# Substitutions in a minibinder against a LuxR family regulator

The target, a LuxR family transcriptional regulator from Cyclobacteriaceae: MIRIALADDHKLFAKGLEGLIEEHSGFLVQGVFPNGKELLEYLTEEEVDLVLTDLNMPIIDGFGVLKHCKKHFPAIKVIVLSMYDEEKIFKEVMQLGADAFILKDADPDELIFTITEVYEGRYVKNFQRVIQQANQGPFFDAFRDKYRLSRRETQILKMIADGMLNRDIADELNLSIQTVETHRKNINQKLQVNSLMDLINKVNEMNI

The starting design, an 80-residue minibinder with two helices: SPLERQVESAIRKLERRIARLRREIRRLLPLSKADEKEGSPAALRRAARYMARIDELYRKLKEANELEFGLMIMHAMFFG

Backbone model:
Amino acid sequence: MIRIALADDHKLFAKGLEGLIEEHSGFLVQGVFPNGKELLEYLTEEEVDLVLTDLNMPIIDGFGVLKHCKKHFPAIKVIVLSMYDEEKIFKEVMQLGADAFILKDADPDELIFTITEVYEGRYVKNFQRVIQQANQGPFFDAFRDKYRLSRRETQILKMIADGMLNRDIADELNLSIQTVETHRKNINQKLQVNSLMDLINKVNEMNI
Amino acid sequence: SPLERQVESAIRKLERRIARLRREIRRLLPLSKADEKEGSPAALRRAARYMARIDELYRKLKEANELEFGLMIMHAMFFG
């Protein structure tokens, strides 16, 4: 069993990744942390085999996590998650001793394979493979299909899930704030309150 | 709002369920591995029963994670 700790300040991405990992027997997510400080504190009290860390986090970032783990917890494997496919960033994290570098939009199967190969010491790393593993938002494809969201609506939902404010979304997409608000209204109509109540009812039917 | 509180309560229920499922998996897996290592016919049958229970727990964990993911999306859209 591979015991995993995840550090990422994007709550919905972290939940999606957690669920993906735990679909495979033999993996267990022991904790999910919104920053490097909480992760490193957890590691002083609990044993894990592998850390997945984002680079951009508040308080202590992923570079800080990587440096600290390699100095104080050298048996822990560290995989870095990145939004960016920049070779300079790749070389920097590898020089700091990262065991792998994965793009956050990587194919889910490639992510699971990479975790396994890193844990077993078989992972061979080069930047061109990292680029080839990139995938364009697999976590939301099933959600888009279920609720019949447009490509723009799915794009905006992903940005909301990443914690972006309407102003930031508007700036990123070169839209007015009013246009973003209209898209949010349309998304809400497609999601419908009944869908929310169905999820709540399903939770209430579970044996807790 | 009352609806937002219901969503947040449902998420907390799922987090508690997820934590319990993870604890049970962490407890059972060493027991299965120990019986596999012993290797007697009786031990191998026990190991198989442990693994069947662990597979069921992973199935329940998948369901709970998917529900929490959906509720977190809905919370962000309706109340964020």

In the starting model, binder L3, V7, A10 and L14 on helix 1 lie along a nonpolar strip formed by target L196, I200 and V203. On helix 2, binder L67, L71, M74, M77 and F78 cover an adjoining surface that includes target L157, I160, L191 and L199. A more polar patch pairs binder R22 with target E18 and E22, and binder K62 with target E23. However plausible they look, all structures and binding effects described here are computed predictions, not measurements.

Round 1. L61→H, in helix 2, is predicted to be tolerated. Leucine rests against target E22, whereas histidine only grazes it, and the neighboring salt bridge from binder K62 to target E23 is lost. These contacts appear to contribute little. The starting sequence remains the working design, the best so far and the basis for the next round.

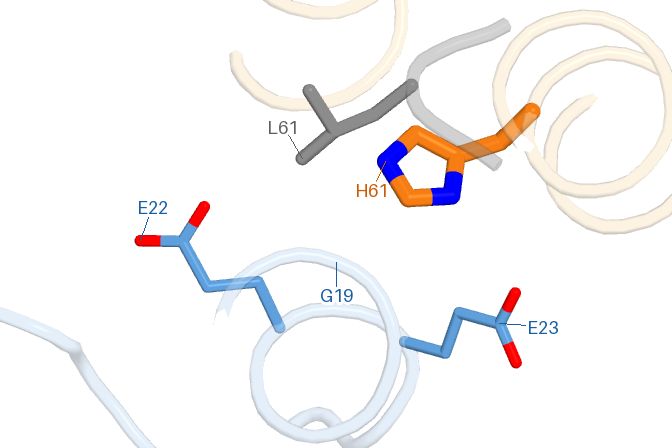
L61→H near target G19, E22 and E23, with the old side chain in gray, the new one in orange and target residues in blue. Dashes in these pictures mark polar contacts in a single prediction; the text follows the consensus of the predictions, so the two can differ.

Round 2. A76→E, near the end of helix 2, is computed to be neutral. Alanine scarcely reaches target I160 and R184, while glutamate lies against the first and forms a salt bridge with the second. The cost of drawing a charge out of water may cancel the benefit of pairing it. The substitution is not kept.

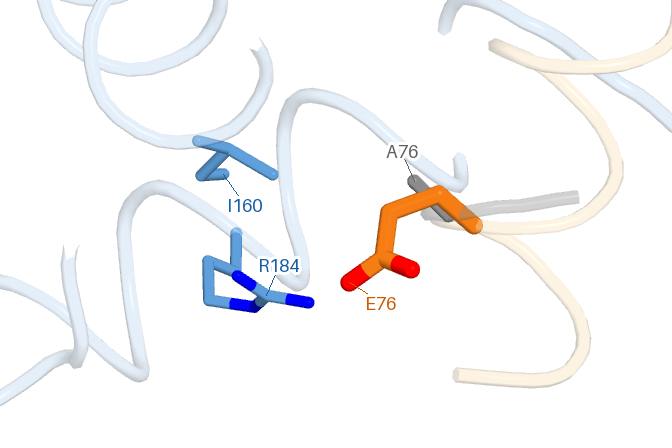
A76→E beside target I160 and R184.

Round 3. L14→F/L67→E is predicted to be severely damaging. In the working design, both leucines contact target V203, and binder L67 also meets target K202 and M206. The variant cannot be placed reliably on the target, so its contacts are unknown. Phenylalanine may crowd the site, or glutamate may suit the largely nonpolar surface poorly, but the two effects cannot be separated. Both leucines stay.

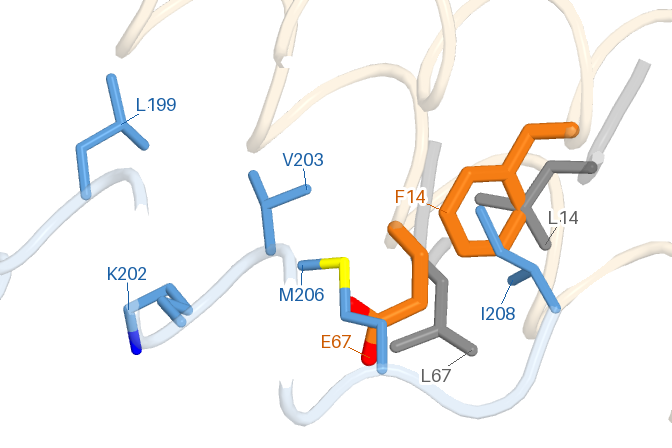
L14→F/L67→E with target L199, K202, V203, M206 and I208.

Round 4. E63→D, in helix 2, leaves predicted binding about the same. The shorter acid gives up a salt bridge to target K202 and keeps only marginal contact with target M206. The bridge therefore seems dispensable, and the working design is unchanged.

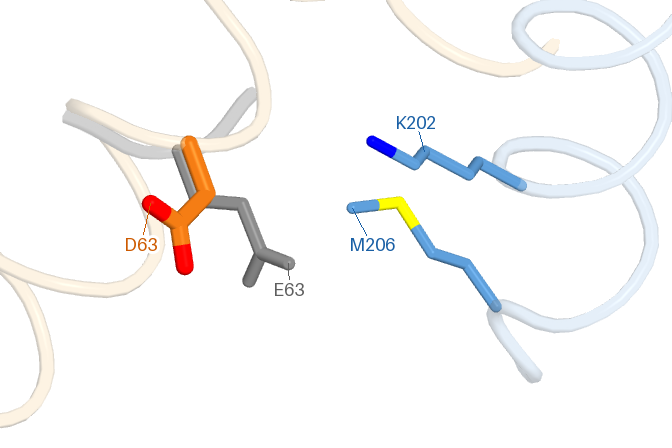
E63→D near target K202 and M206.

Round 5. L67→I is predicted to be tolerated. Isoleucine retains the contacts with target K202 and M206 but loses the one with V203. An aliphatic side chain of this size apparently serves with either branching pattern. With no gain from the change, leucine is retained.

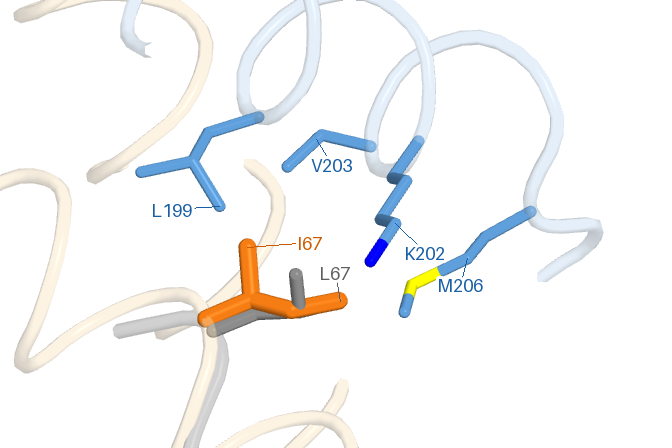
L67→I against target L199, K202, V203 and M206.

Round 6. E68→R/M77→K, both in helix 2, is computed to be highly unfavorable. Before the change, binder E68 forms a salt bridge with target K15, and binder M77 sits among target L157, I160, R184, I187 and L191. Afterward, no dependable binding geometry emerges. Arginine could repel target K15, and lysine would bring a positive charge into a mostly hydrophobic pocket beside target R184. Either could be responsible, and the pair is discarded.

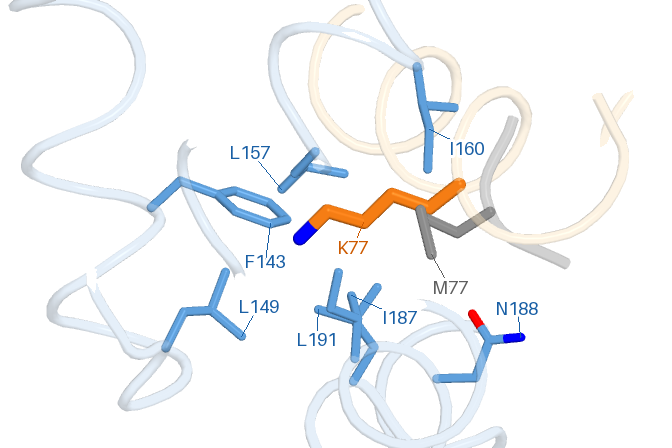
M77→K, with the variant overlaid on the earlier design's pose, among target F143, L149, L157, I160, I187, N188 and L191.

Round 7. E63→G has little effect on predicted binding. Glycine keeps neither of glutamate's contacts, with target K202 and M206, while binder I73 picks up one with target F140. As in round 4, the side chain at position 63 appears to matter little. The working design keeps E63.

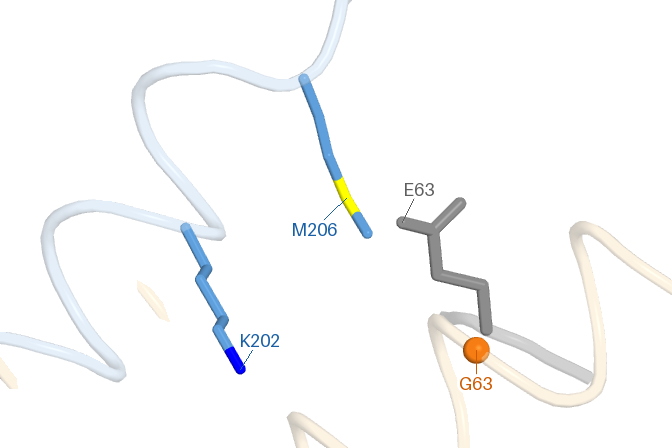
E63→G near target K202 and M206.

Round 8. Y58→K, in helix 2, is predicted to be tolerated. Like tyrosine, lysine touches target S25 and hydrogen bonds to the backbone of target F27. It adds a salt bridge to target E22, but binder R22 loses its own bridge to that residue, so one pairing may simply replace another. Tyrosine stays.

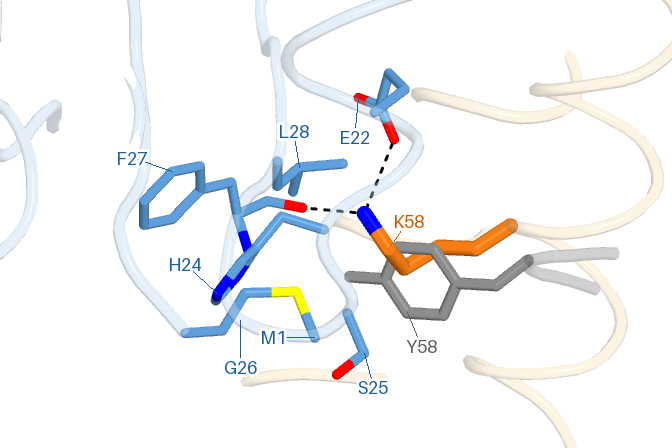
Y58→K with target M1, E22, H24, S25, G26, F27 and L28.

Round 9. P30→Y/M77→A is predicted to strengthen binding. Position 30 has no lasting target contact with either residue, although removing a proline could stabilize helix 1. At position 77, alanine gives up methionine's packing in the pocket around target L157 and I187, and its backbone hydrogen bonds to target N188. The backbone of binder G80 gains a hydrogen bond to target R184. A smaller side chain may let the end of the helix settle closer, but this round alone cannot assign the credit. Both substitutions enter the working design.

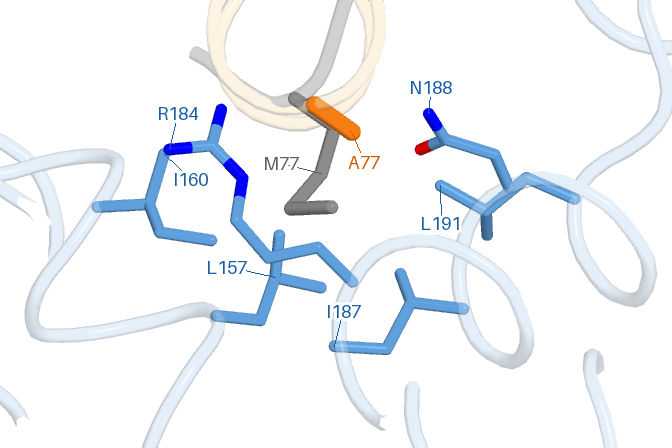
M77→A among target L157, I160, R184, I187, N188 and L191.

Round 10. A77→T is computed to be unfavorable. Threonine preserves the backbone hydrogen bond to target N188 and adds contact with target L191, so the contacts do not explain the loss. Its branched, partly polar side chain may fit this spot poorly, and it also favors a helix less than alanine does. A77 is retained.

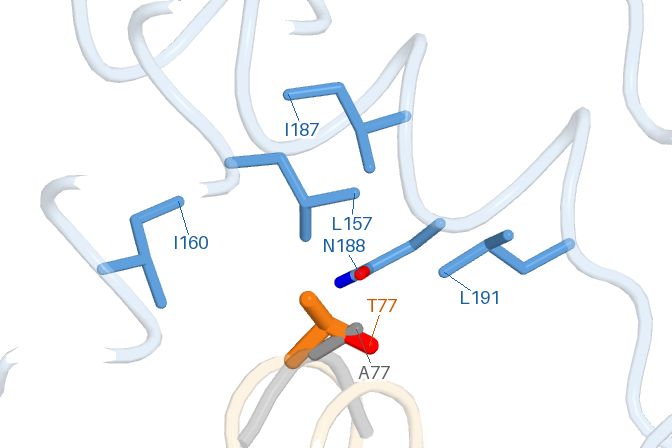
A77→T among target L157, I160, I187, N188 and L191.

Round 11. A10→L, in helix 1, is predicted to be advantageous. Alanine reaches only target V203, whereas leucine spans both I200 and V203. Binder L14 and R17 also gain contact with target I208, while binder K13 loses its contact with target V203 and its hydrogen bond to target N204. Fuller coverage of the nonpolar strip probably outweighs those losses. L10 is carried forward.

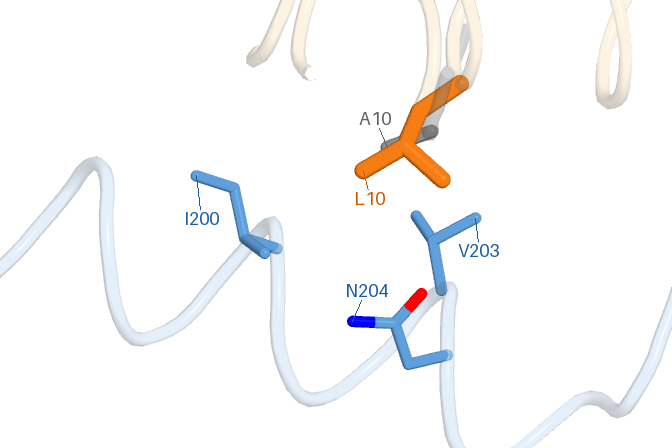
A10→L against target I200, V203 and N204.

Round 12. E63→N/L67→H is predicted to weaken binding. Position 63 only brushes target M206, both before and after. Histidine at 67 keeps contact with target K202 and V203 but trades M206 for L199, and binder R17 also loses target M206. Since position 63 accepted earlier changes, the polar ring at 67 is the likelier cause, though it is not tested alone. Neither substitution is kept.

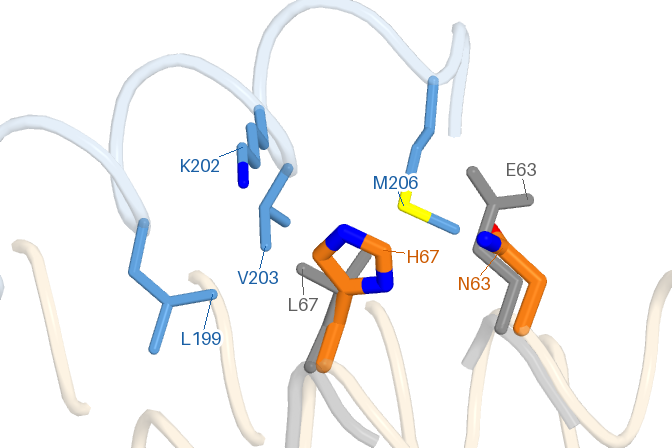
E63→N/L67→H with target L199, K202, V203 and M206.

Round 13. A77→M, which restores the starting residue, is computed to be strongly unfavorable. Alanine makes only light contact in the pocket of the current model, while methionine presses against target L157, I160, I187 and L191. However, binder F78 loses contact with target N188, and binder G80 loses its backbone hydrogen bond to target R184. The extra bulk seems to keep the binder's C-terminus from seating. Because Y30 is present in both designs, this result supports a role for M77→A in the gain of round 9. Alanine stays.

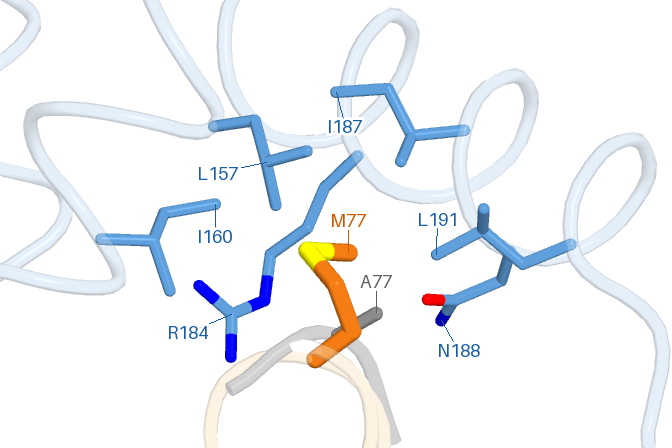
A77→M among target L157, I160, R184, I187, N188 and L191.

Round 14. D55→R, in helix 2, is predicted to strengthen binding greatly. Neither residue makes a persistent target contact, yet the modelled pose shifts. Binder R22 leaves target E18, E22 and V29, forming instead a salt bridge with target D105 and a hydrogen bond to the backbone of target I131. In this arrangement binder R26 also pairs with target D105, and binder L29 lies against target F13, M83 and K104. The charge reversal may act indirectly, through the binder's shape or electrostatics, but contacts at position 55 offer no explanation. R55 joins the working design.

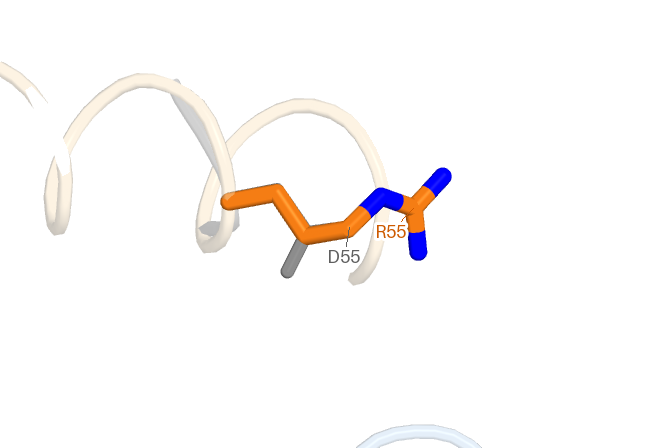
D55→R, with the old binder overlaid on the new pose and no target residue near enough to draw.

Round 15. R22→L, in helix 1, is predicted to be very damaging. Arginine pairs with target D105, touches target Q133 and hydrogen bonds to the backbone of target I131, whereas leucine holds no stable contact. Binder R26, L29 and L61 also lose contacts with target D105, M83 and A106, respectively. A long, charged hydrogen bond donor appears to anchor this region in a way leucine cannot. R22 is retained.

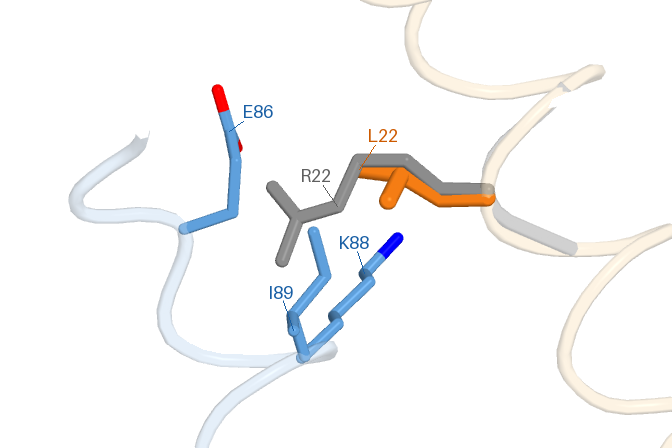
R22→L, with the old binder overlaid on the new pose, near target E86, K88 and I89.

Round 16. A47→Y, in helix 2, is computed to be markedly unfavorable. Alanine lies just within reach of target L12, while tyrosine finds no consistent partner. The pose shifts, and binder R22 leaves target D105 and I131 to return to target E18, E22 and V29. The large ring may not fit near target L12 in the arrangement reached in round 14. A47 is kept.

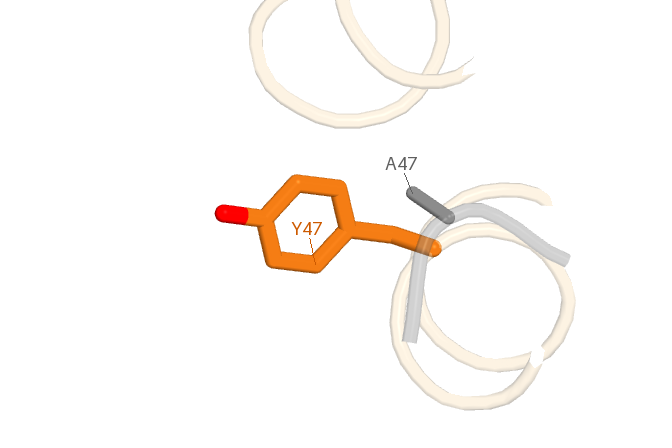
A47→Y, with the old binder overlaid on the new pose and no target residue near enough to draw.

The best design overall comes from round 14. It carries A10→L/P30→Y/D55→R/M77→A and is predicted to bind far better than the start, with a confidently modelled interface.

Its sequence: SPLERQVESLIRKLERRIARLRREIRRLLYLSKADEKEGSPAALRRAARYMARIRELYRKLKEANELEFGLMIMHAAFFG

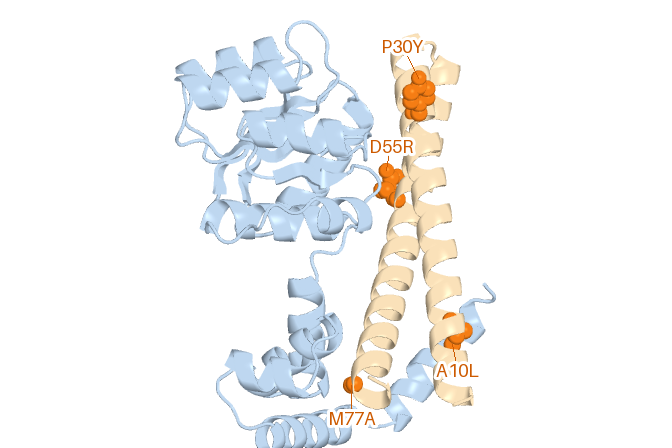
The whole final complex, with the target in pale blue, the binder in pale orange and the side chains that differ from the start as orange spheres.

For this target, the predictions favor broad hydrophobic coverage. Binder L3, V7, L10 and L14 follow target L196, I200 and V203, with leucine preferred to alanine at position 10. On helix 2, binder F69, I73, M74 and F78 cover a surface that includes target F140, F143, L157 and L191, although these positions are never varied. Position 67 accepts leucine or isoleucine. Variants with glutamate or histidine there are predicted to bind less well, but each carries a second substitution.

The predictions also favor arginine at binder position 22, facing target D105, and arginine over aspartate at 55, despite its lack of direct contact. Positions 47 and 77 do best with alanine among the residues tried. The models argue against tyrosine at 47, threonine or methionine at 77, and leucine at 22. Salt bridges added or removed at binder positions 58, 63 and 76 make little computed difference, though all are tested before the pose shifts. The favored binder thus combines nonpolar side chains along the target's hydrophobic surface, a positively charged anchor at target D105, and small residues where helix 2 appears to need room.